User: I'm looking at a nanobody against a Bet v I allergen from Sordariomycetes fungi.

Target: MDKEKTHEVVRVIDAPVSEVWAIISAFGSERLWFPGVVKSSLDGFGIGAVRTLTFDNGTVVHERLEVADPQTHTIRYLILDGVPNTTNPRGTLRPNGIEGDKTEFSWSGASDWTDPSFKPVLAGILDEMFKGCMDAVAQKLK

Starting nanobody: QVQLVESGGGLVQAEGSLRLSCLVSGDIDGLYLLGWYRQAPGKQREFVARILFTGVTRYADSVRGRFTISKDNSKKTLYLQMGSLQPEDTAVYYCRLDSLRTYWGQGTQVTVSS

Predicted starting complex, target first:
């Protein structure tokens, strides 16, 4: 699934991986941590559940959980609404515990492209979004 | 079609303040990144500040602490509050929108006298 990466951000968070995981795996509660989300909910359980994120600009995003593995701390989701000029746009989060009770947290977006000329624009948007979310997680764990 | 119109530039003394505005005509719902860039005479256009549709902001090191980017979703307007202005801030300031494509405004001149 990472053959067609649009963008990836990797940051170190000064907190144990179990705490980072607790925040990012609370599916349906994203309004508590995800910047700009004013409403969030989860329909279903486990793999196949769909989360709905409503942003303060009116944007609504529906994402189906494909991977939520507490052993590898991996979350993967499919963006059901789609992303223009792509097929099967997905996000993957992978925090990994490292020395000193810290977390190396990677977040990537990937898709197949029907028009790759827009890839740099989406990569820029994802860069800001992933970094902002990682900062929000870090702030909550201070 | 999306159009970006900057305003608020002008002549100001060093240590002064200005607020730039960028009116976005057209629909900008969804995922987007709005920002300010500037170009001084004889130099390349450089990043100043940007704001994601989520409200998350980022600044160039040279302006962090002095400039504030913000947006008003209802007015479809992007702002740049510039404080503690110095002669090296003199430039044409451009509004930029990244969405399905990149859009640029025509720019507004800011001149800081010493």
């Amino acid at each position: 699934m990472d053959k067609e990466k649009t963008h990836e951000v990797v940051r170190v968070i000064d907190a144990p991986v179990s705490e980072v995981w607790a925040i990012i795996s609370a599916f349906g509660s994203e309004r508590l941590w995800f910047p700009g989300v004013v409403k969030s909910s989860l329909d279903g359980f486990g793999i196949g559940a769909v989360r709905t994120l409503t942003f303060d600009n009116g944007t609504v995003v529906h994402e189906r959980l494909e991977v939520a593995d507490p052993q590898t701390h991996t979350i993967r989701y499919l963006i059901l609404d789609g992303v223009p000029n792509t097929t099967n746009p997905r996000g993957t989060l992978r925090p990994n515990g490292i020395e000193g009770d810290k977390t190396e947290f990677s977040w990537s977006g990937a898709s197949d492209w029907t028009d790759p000329s827009f890839k740099p624009v989406l990569a820029g948007i994802l860069d800001e979004m992933f970094k902002g979310c990682m900062d929000a997680v870090a702030q909550k764990l201070k | 079609q999306v159009q970006l119109v900057e305003s608020g530039g002008g002549l100001v003394q060093a240590e002064g303040s200005l607020r730039l505005s960028c009116l976005v005509s057209g629909d900008i719902d969804g995922l987007y990144l709005l920002g300010w860039y500037r170009q001084a005479p004889g130099k390349q256009r450089e990043f100043v500040a940007r704001i994601l549709f989520t409200g998350v902001t980022r600044y160039a090191d040279s302006v962090r602490g002095r400039f504030t980017i913000s947006k008003d979703n209802s007015k479809k307007t992007l702002y740049l509050q510039m404080g503690s202005l110095q002669p090296e801030d003199t430039a044409v300031y451009y509004c930029r929108l990244d969405s399905l494509r990149t859009y640029w405004g025509q720019g507004t001149q800011v001149t800081v006298s010493s």

How does it sit?

Expert: CDR2 does much of the touching. Binder Leu52, Phe53, Thr54 and Val56 cover a patch formed by target Pro35, Phe55, Glu128, Met129 and Gly132, while binder Arg50 and Arg58 form salt bridges with Glu128. CDR1 reaches target Asn57, Thr59 and Glu128, and CDR3 meets target Pro84, Phe118 and Val121. Numbering runs sequentially along each chain, without an antibody scheme. All structures and binding changes here are computed predictions, not observations.

User: Call the best design so far the template; every replacement is in the binder. The first step is p.Leu52Met/p.Arg101Glu. Leu52 touches target Glu128 and Met129, and Arg101 touches Phe118. Is the variant predicted to hold on more tightly?

Expert: Seemingly not; its grip loosens greatly, and no reliable pose emerges. Reshaping a central side chain or reversing a charge could each be responsible.

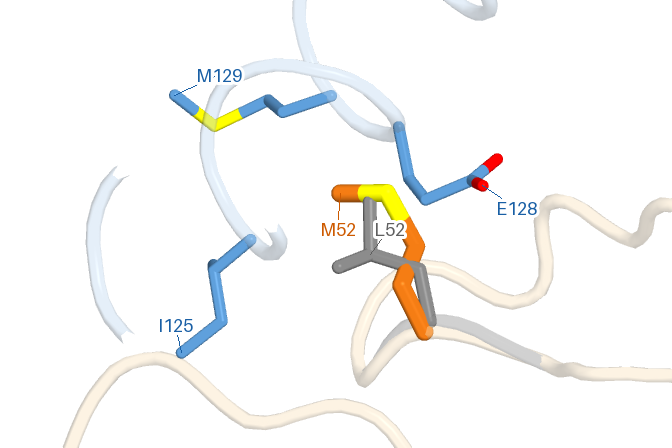
p.Leu52Met overlaid on the template's pose near target Ile125, Glu128 and Met129, with the old side chain gray, the new one orange and target residues blue. Throughout, dashed lines are the polar contacts of just the one model drawn; the text follows the consensus of the predictions, so the two can differ.

User: Next is p.Gly30Thr/p.Asp98Val. Gly30's backbone hydrogen-bonds to target Asn57 and Thr59, and Asp98 rests against Val121. Is predicted binding stronger or weaker?

Expert: Much weaker, with no dependable placement. Glycine may allow a backbone shape that branched threonine resists, though the Asp98 replacement could matter too.

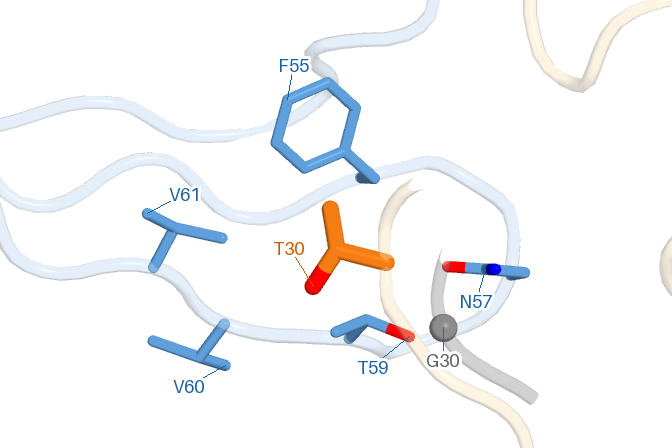
p.Gly30Thr beside target Phe55, Asn57 and Thr59.

User: In p.Val56Ile/p.Arg101Gly, Val56 starts against target Pro35 and Gly132, and Arg101 against Phe118. Would this bind more weakly than the template, or more strongly?

Expert: More strongly, the prediction says, so it becomes the template. Ile56 keeps valine's partners, while Gly101 only grazes Phe118. Binder Thr54 gains target Pro35, and framework Lys71 and Asn73 gain a salt bridge and a backbone hydrogen bond, respectively, with target Asp56. Binder Arg58 escapes the like charge of target Lys131, though Asp98 loses Val121. Isoleucine may fill its nonpolar patch better, but the two replacements share the credit.

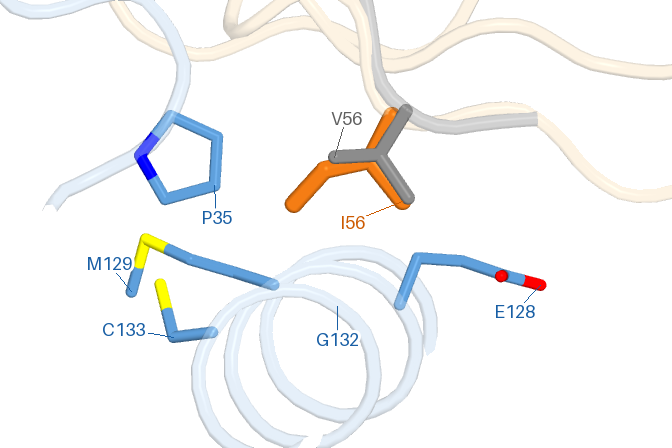
p.Val56Ile near target Pro35, Met129 and Gly132.

User: I need something at least as good as the template. Does p.Leu31Thr, changing a leucine that lies against target Ile125, clear that bar?

Expert: No, it is predicted to fall far short, and its position on the target is uncertain. Smaller, polar threonine probably removes hydrophobic bulk that supports the contact or CDR1 itself.

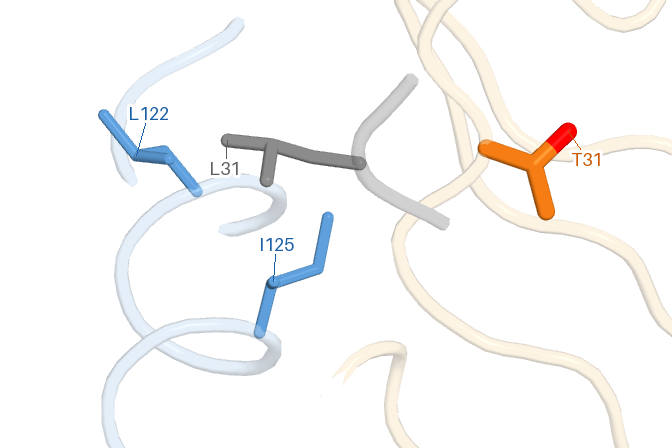
p.Leu31Thr superimposed on the template's pose, by target Leu122 and Ile125.

User: Take p.Phe53Lys/p.Arg58Asn. Phe53 nestles against target Phe55 and Met129, and Arg58 pairs with Glu128. Is this a tighter or looser binder?

Expert: Far looser in the model, with no trustworthy pose. It puts a charge by a greasy patch and removes a salt bridge, and this step cannot separate those effects.

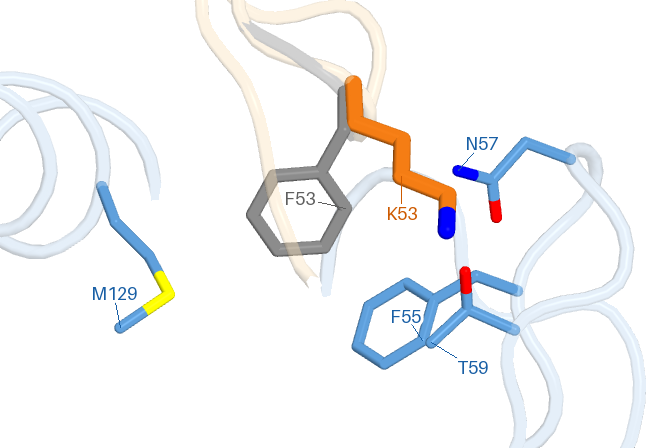
p.Phe53Lys laid onto the template's pose, near target Phe55 and Met129.

User: Leu100 contacts target Pro84. What's the binding outcome of p.Leu100Val?

Expert: A predicted improvement, and it joins the template. Val100 keeps Pro84 and adds target Phe118. The shorter, branched side chain may fit more neatly against both rings.

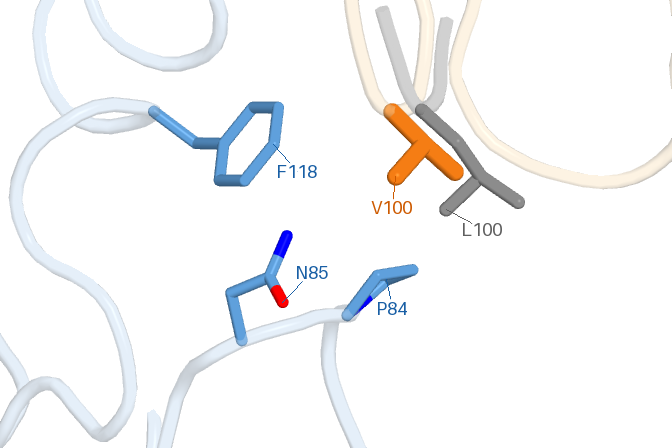
p.Leu100Val with target Pro84, Asn85 and Phe118.

User: Now p.Leu52Phe/p.Ile56Pro. Leu52 meets target Glu128 and Met129, and Ile56 meets Pro35 and Gly132. Does the variant hold on more tightly?

Expert: Seemingly not; the computed grip is far looser, and no convincing arrangement appears. Phenylalanine may crowd the target's helix, or proline may distort CDR2.

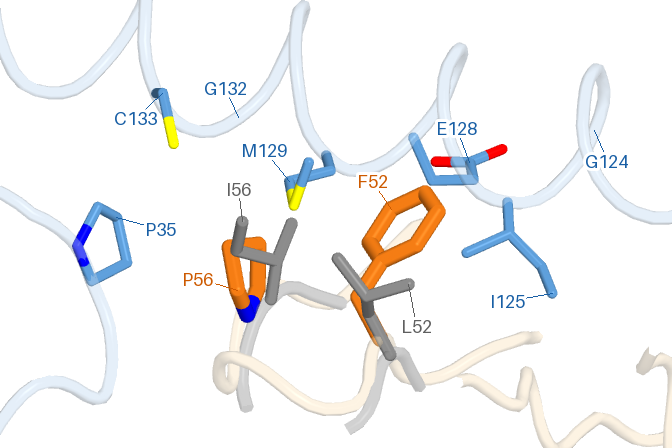
p.Leu52Phe/p.Ile56Pro placed on the template's pose, near target Pro35, Glu128, Met129 and Gly132.

User: Try p.Leu52Met alone, at that same contact with target Glu128 and Met129. Stronger or weaker?

Expert: Much weaker, by prediction. Met52 keeps both partners, and binder Leu31 and Leu33 gain target Ile125. However, binder Gly30 loses its hydrogen bond to Thr59, and Arg58 its close packing with Glu128. These shifts hardly explain so large a drop, but leucine's exact shape seems important. This replacement could account for the first step's result too.

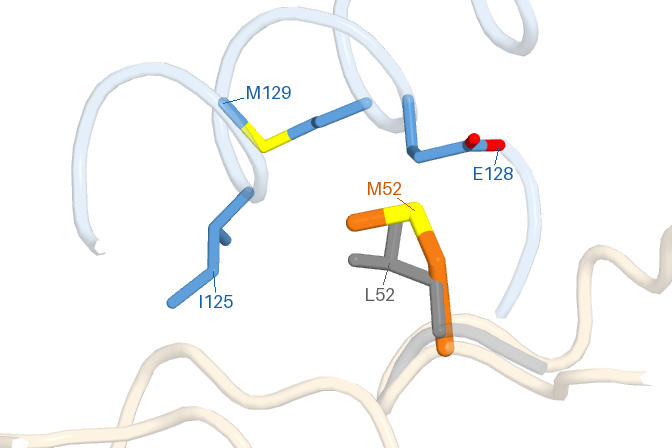
p.Leu52Met beside target Ile125, Glu128 and Met129.

User: In p.Phe53Asn/p.Thr54Leu, both original residues touch target Phe55, and Phe53 also reaches Met129. Would it bind more weakly or more strongly?

Expert: Far more weakly, most likely, and the model cannot place it with assurance. Losing the aromatic ring may uncover the hydrophobic patch, while leucine may be too bulky at 54.

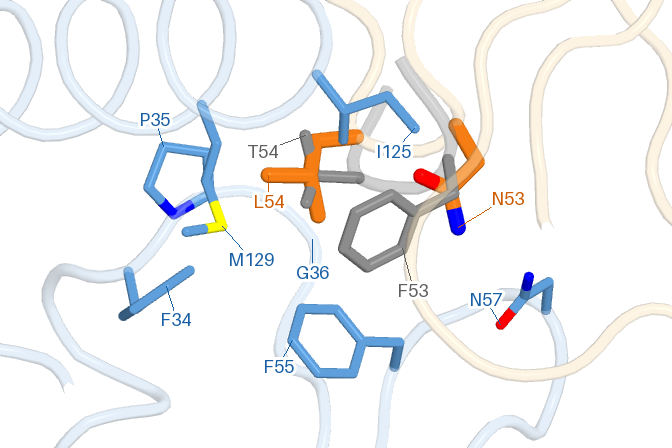
p.Phe53Asn/p.Thr54Leu near target Pro35, Gly36, Phe55 and Met129.

User: Does p.Leu31Ile/p.Leu52Ile at least match the template? Leu31 now only brushes target Val83, Leu122 and Ile125, while Leu52 lies against Glu128 and Met129.

Expert: No, its predicted binding falls well below, without a credible pose. Both replacements move a branch closer to the backbone. Given the methionine result, I suspect position 52, though it isn't isolated here.

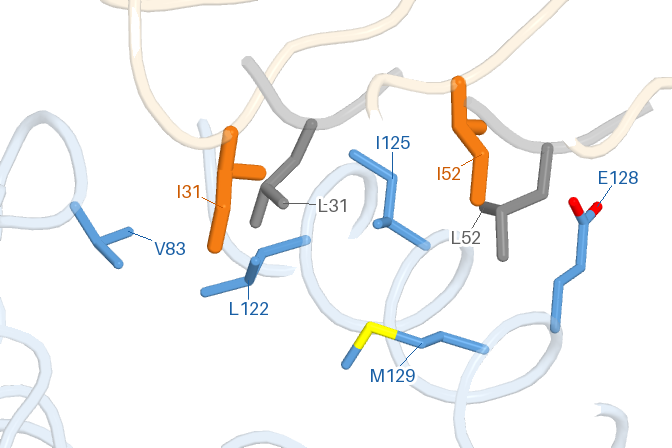
p.Leu31Ile/p.Leu52Ile with target Val83, Leu122, Ile125, Glu128 and Met129.

User: Asp29 makes only glancing contact with target Thr59. Is p.Asp29Trp tighter or looser than the template?

Expert: Tighter, as modelled, and it is carried forward. Trp29 settles against target Val83, Pro84, Phe118 and Leu122. Its broad ring probably buries nonpolar surface that aspartate leaves unused. Binder Gly30 trades its hydrogen bond with Thr59 for one with Asn57.

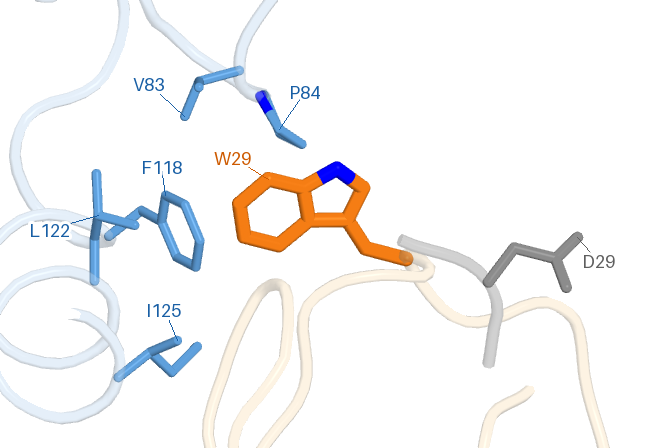
p.Asp29Trp among target Val83, Pro84, Phe118 and Leu122.

User: What's the outcome of p.Arg58Asn alone? Arg58 has that salt bridge to target Glu128.

Expert: No meaningful shift is predicted, so the template stands. Asn58 scarcely reaches Glu128, and binder Gly30 regains Thr59. The bridge looks dispensable, perhaps because Arg50 also pairs with Glu128. That points to lysine at 53 as the likelier problem in the earlier pair.

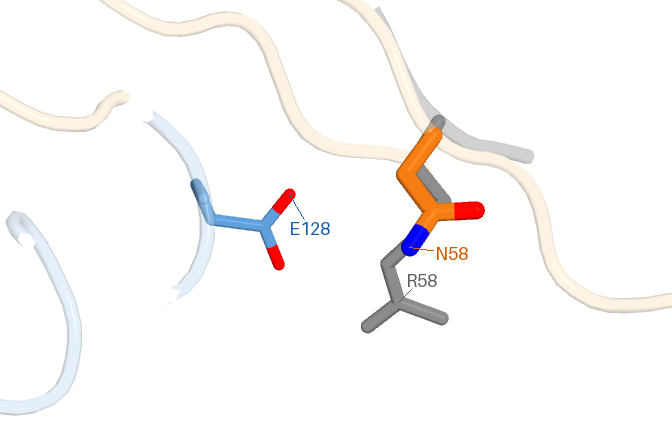
p.Arg58Asn near target Glu128.

User: With Phe53 against target Phe55 and Met129, does p.Phe53Tyr hold on more tightly?

Expert: Seemingly not; the predicted grip stays similar, and phenylalanine remains. Tyr53 keeps Phe55 but loses Met129. The ring appears to do the work, with the hydroxyl bringing no net benefit.

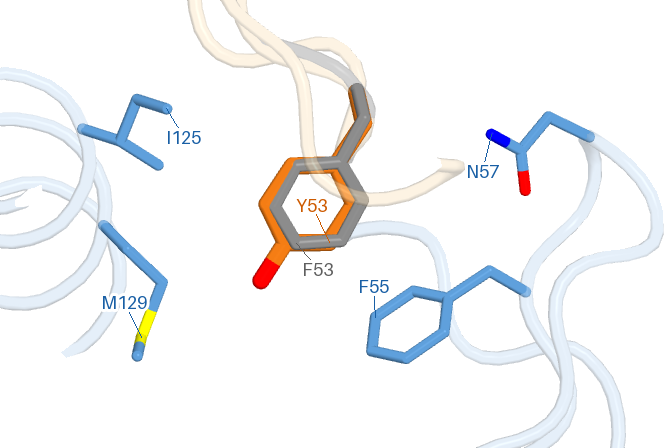
p.Phe53Tyr near target Phe55, Asn57 and Met129.

User: Consider p.Leu31Ile/p.Leu33Met. Leu31 here skims target Thr59, Val61 and Ile125, and Leu33 contacts Glu128. Stronger or weaker?

Expert: Stronger in the prediction, and both enter the template. Met33 spans target Ile125 and Glu128, while Ile31 only brushes Ile125. Binder Asp98 gains Ile125, and Gly30 bonds to Thr59 again. Methionine's reach may help cover the helix, but neither replacement is tested alone. Isoleucine is tolerated at 31 here, which further implicates position 52 in the earlier isoleucine pair.

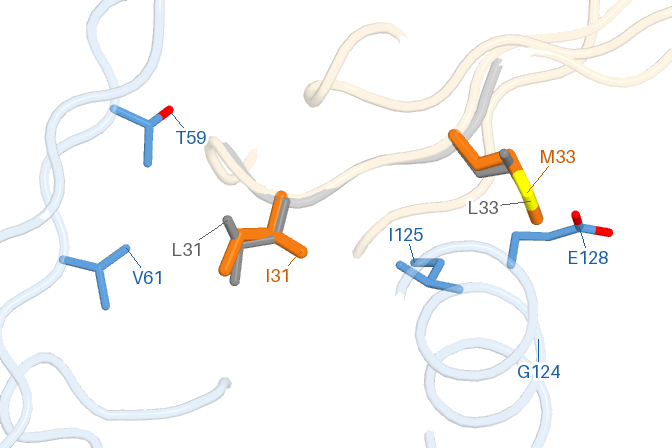
p.Leu31Ile/p.Leu33Met near target Thr59, Val61, Ile125 and Glu128.

User: Would p.Phe53Thr, again at the contact with target Phe55 and Met129, bind more weakly or more strongly?

Expert: More weakly, the model suggests. Thr53 retains only Phe55; binder Thr54 loses Phe55, and Asp98 loses Ile125. Since tyrosine also gives up Met129 without penalty, the missing aromatic bulk is the likelier cause.

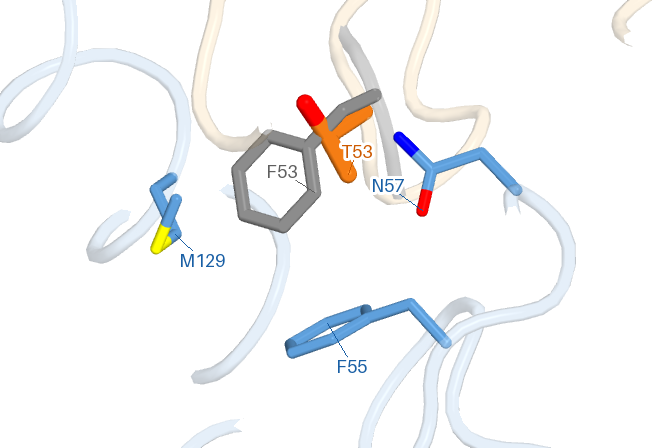
p.Phe53Thr beside target Phe55, Asn57 and Met129.

User: Is p.Ile56Leu/p.Asp98Gly as good as the template? Ile56 touches target Pro35, Met129 and Gly132, and Asp98 touches Val121 and Ile125.

Expert: No, it is expected to fall far short, and its placement is unresolved. Leucine may fit the patch less well than a residue branched near the backbone, or glycine may slacken CDR3.

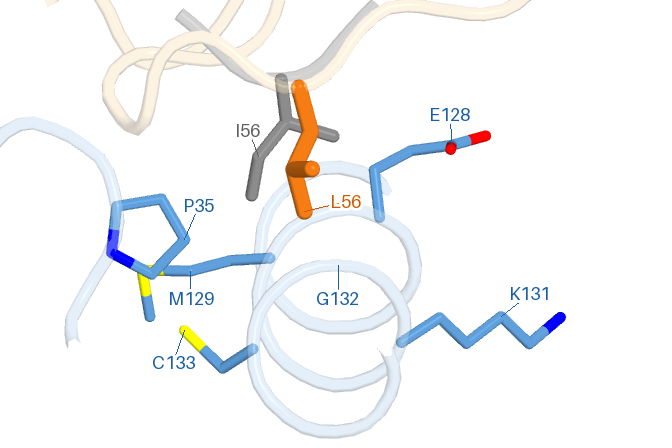
p.Ile56Leu overlaid on the template's pose, by target Pro35, Met129 and Gly132.

User: How about p.Gly30Asp/p.Asp98Glu? Gly30 hydrogen-bonds through its backbone to target Asn57 and Thr59, and Asp98 sits against Val121 and Ile125. Tighter or looser?

Expert: Far looser, computationally, with no reliable pose. A side chain at 30 may disturb the backbone bonds, or glutamate may be too long at 98. Neither position ever changes alone, so the blame is uncertain.

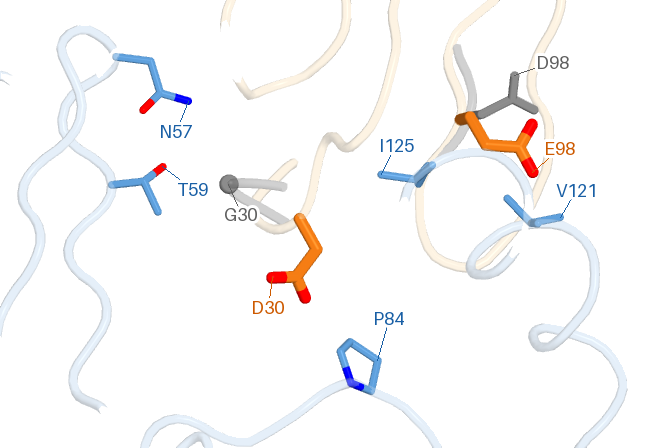
p.Gly30Asp/p.Asp98Glu superimposed on the template's pose, near target Asn57, Thr59, Val121 and Ile125.

User: Trp29 lies against target Val83, Pro84, Phe118 and Leu122, while Ser99 grazes Phe118, Val121 and Ile125. What's the outcome of p.Trp29Phe/p.Ser99Asn?

Expert: A large predicted reduction. The pose shifts, and neither new residue keeps a consistent target contact. Binder Val100 loses Phe118, and Arg58 no longer nestles against Glu128. Phenylalanine may be too small to anchor CDR1, or asparagine may crowd the helix.

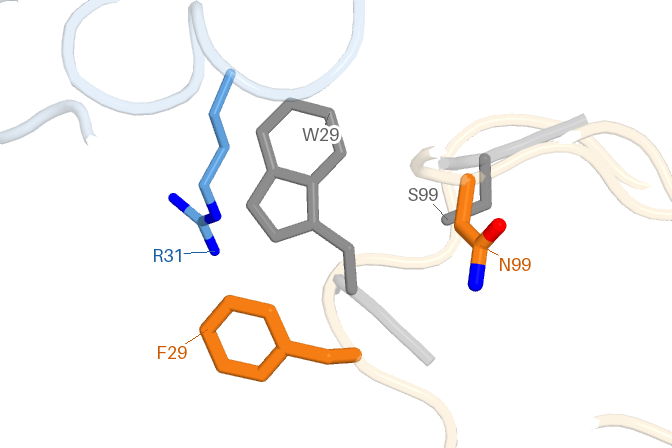
p.Trp29Phe/p.Ser99Asn with the template laid onto the new pose, and target Arg31 drawn.

User: Which design comes out best overall?

Expert: The one carrying p.Asp29Trp/p.Leu31Ile/p.Leu33Met/p.Val56Ile/p.Leu100Val/p.Arg101Gly. It is predicted to bind far better than the start, with a confidently modelled interface.

Its sequence: QVQLVESGGGLVQAEGSLRLSCLVSGDIWGIYMLGWYRQAPGKQREFVARILFTGITRYADSVRGRFTISKDNSKKTLYLQMGSLQPEDTAVYYCRLDSVGTYWGQGTQVTVSS

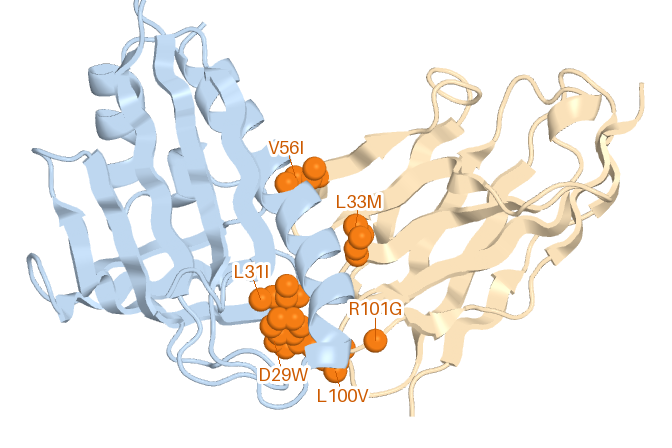
The final complex, with the target pale blue, the binder pale orange and side chains that differ from the start as orange spheres.

User: So what does this target want from a binder?

Expert: The predictions favor well-fitted hydrophobic side chains. In CDR2, that means leucine at 52 against target Glu128 and Met129, an aromatic ring at 53 against Phe55, and isoleucine at 56 over Pro35 and Gly132. Tryptophan at binder 29 and compact valine at 100 cover the target surface around Pro84 and Phe118. Methionine at 33, paired with isoleucine at 31, suits the area by target Ile125.

Binder Arg50 keeps a salt bridge to target Glu128, while arginine appears optional at 58 and 101. Keeping binder Gly30, Thr54, Asp98 and Ser99 is prudent, although the evidence comes only from paired replacements. The predictions argue against small polar residues at 31 or 53, and against even conservative changes to Leu52.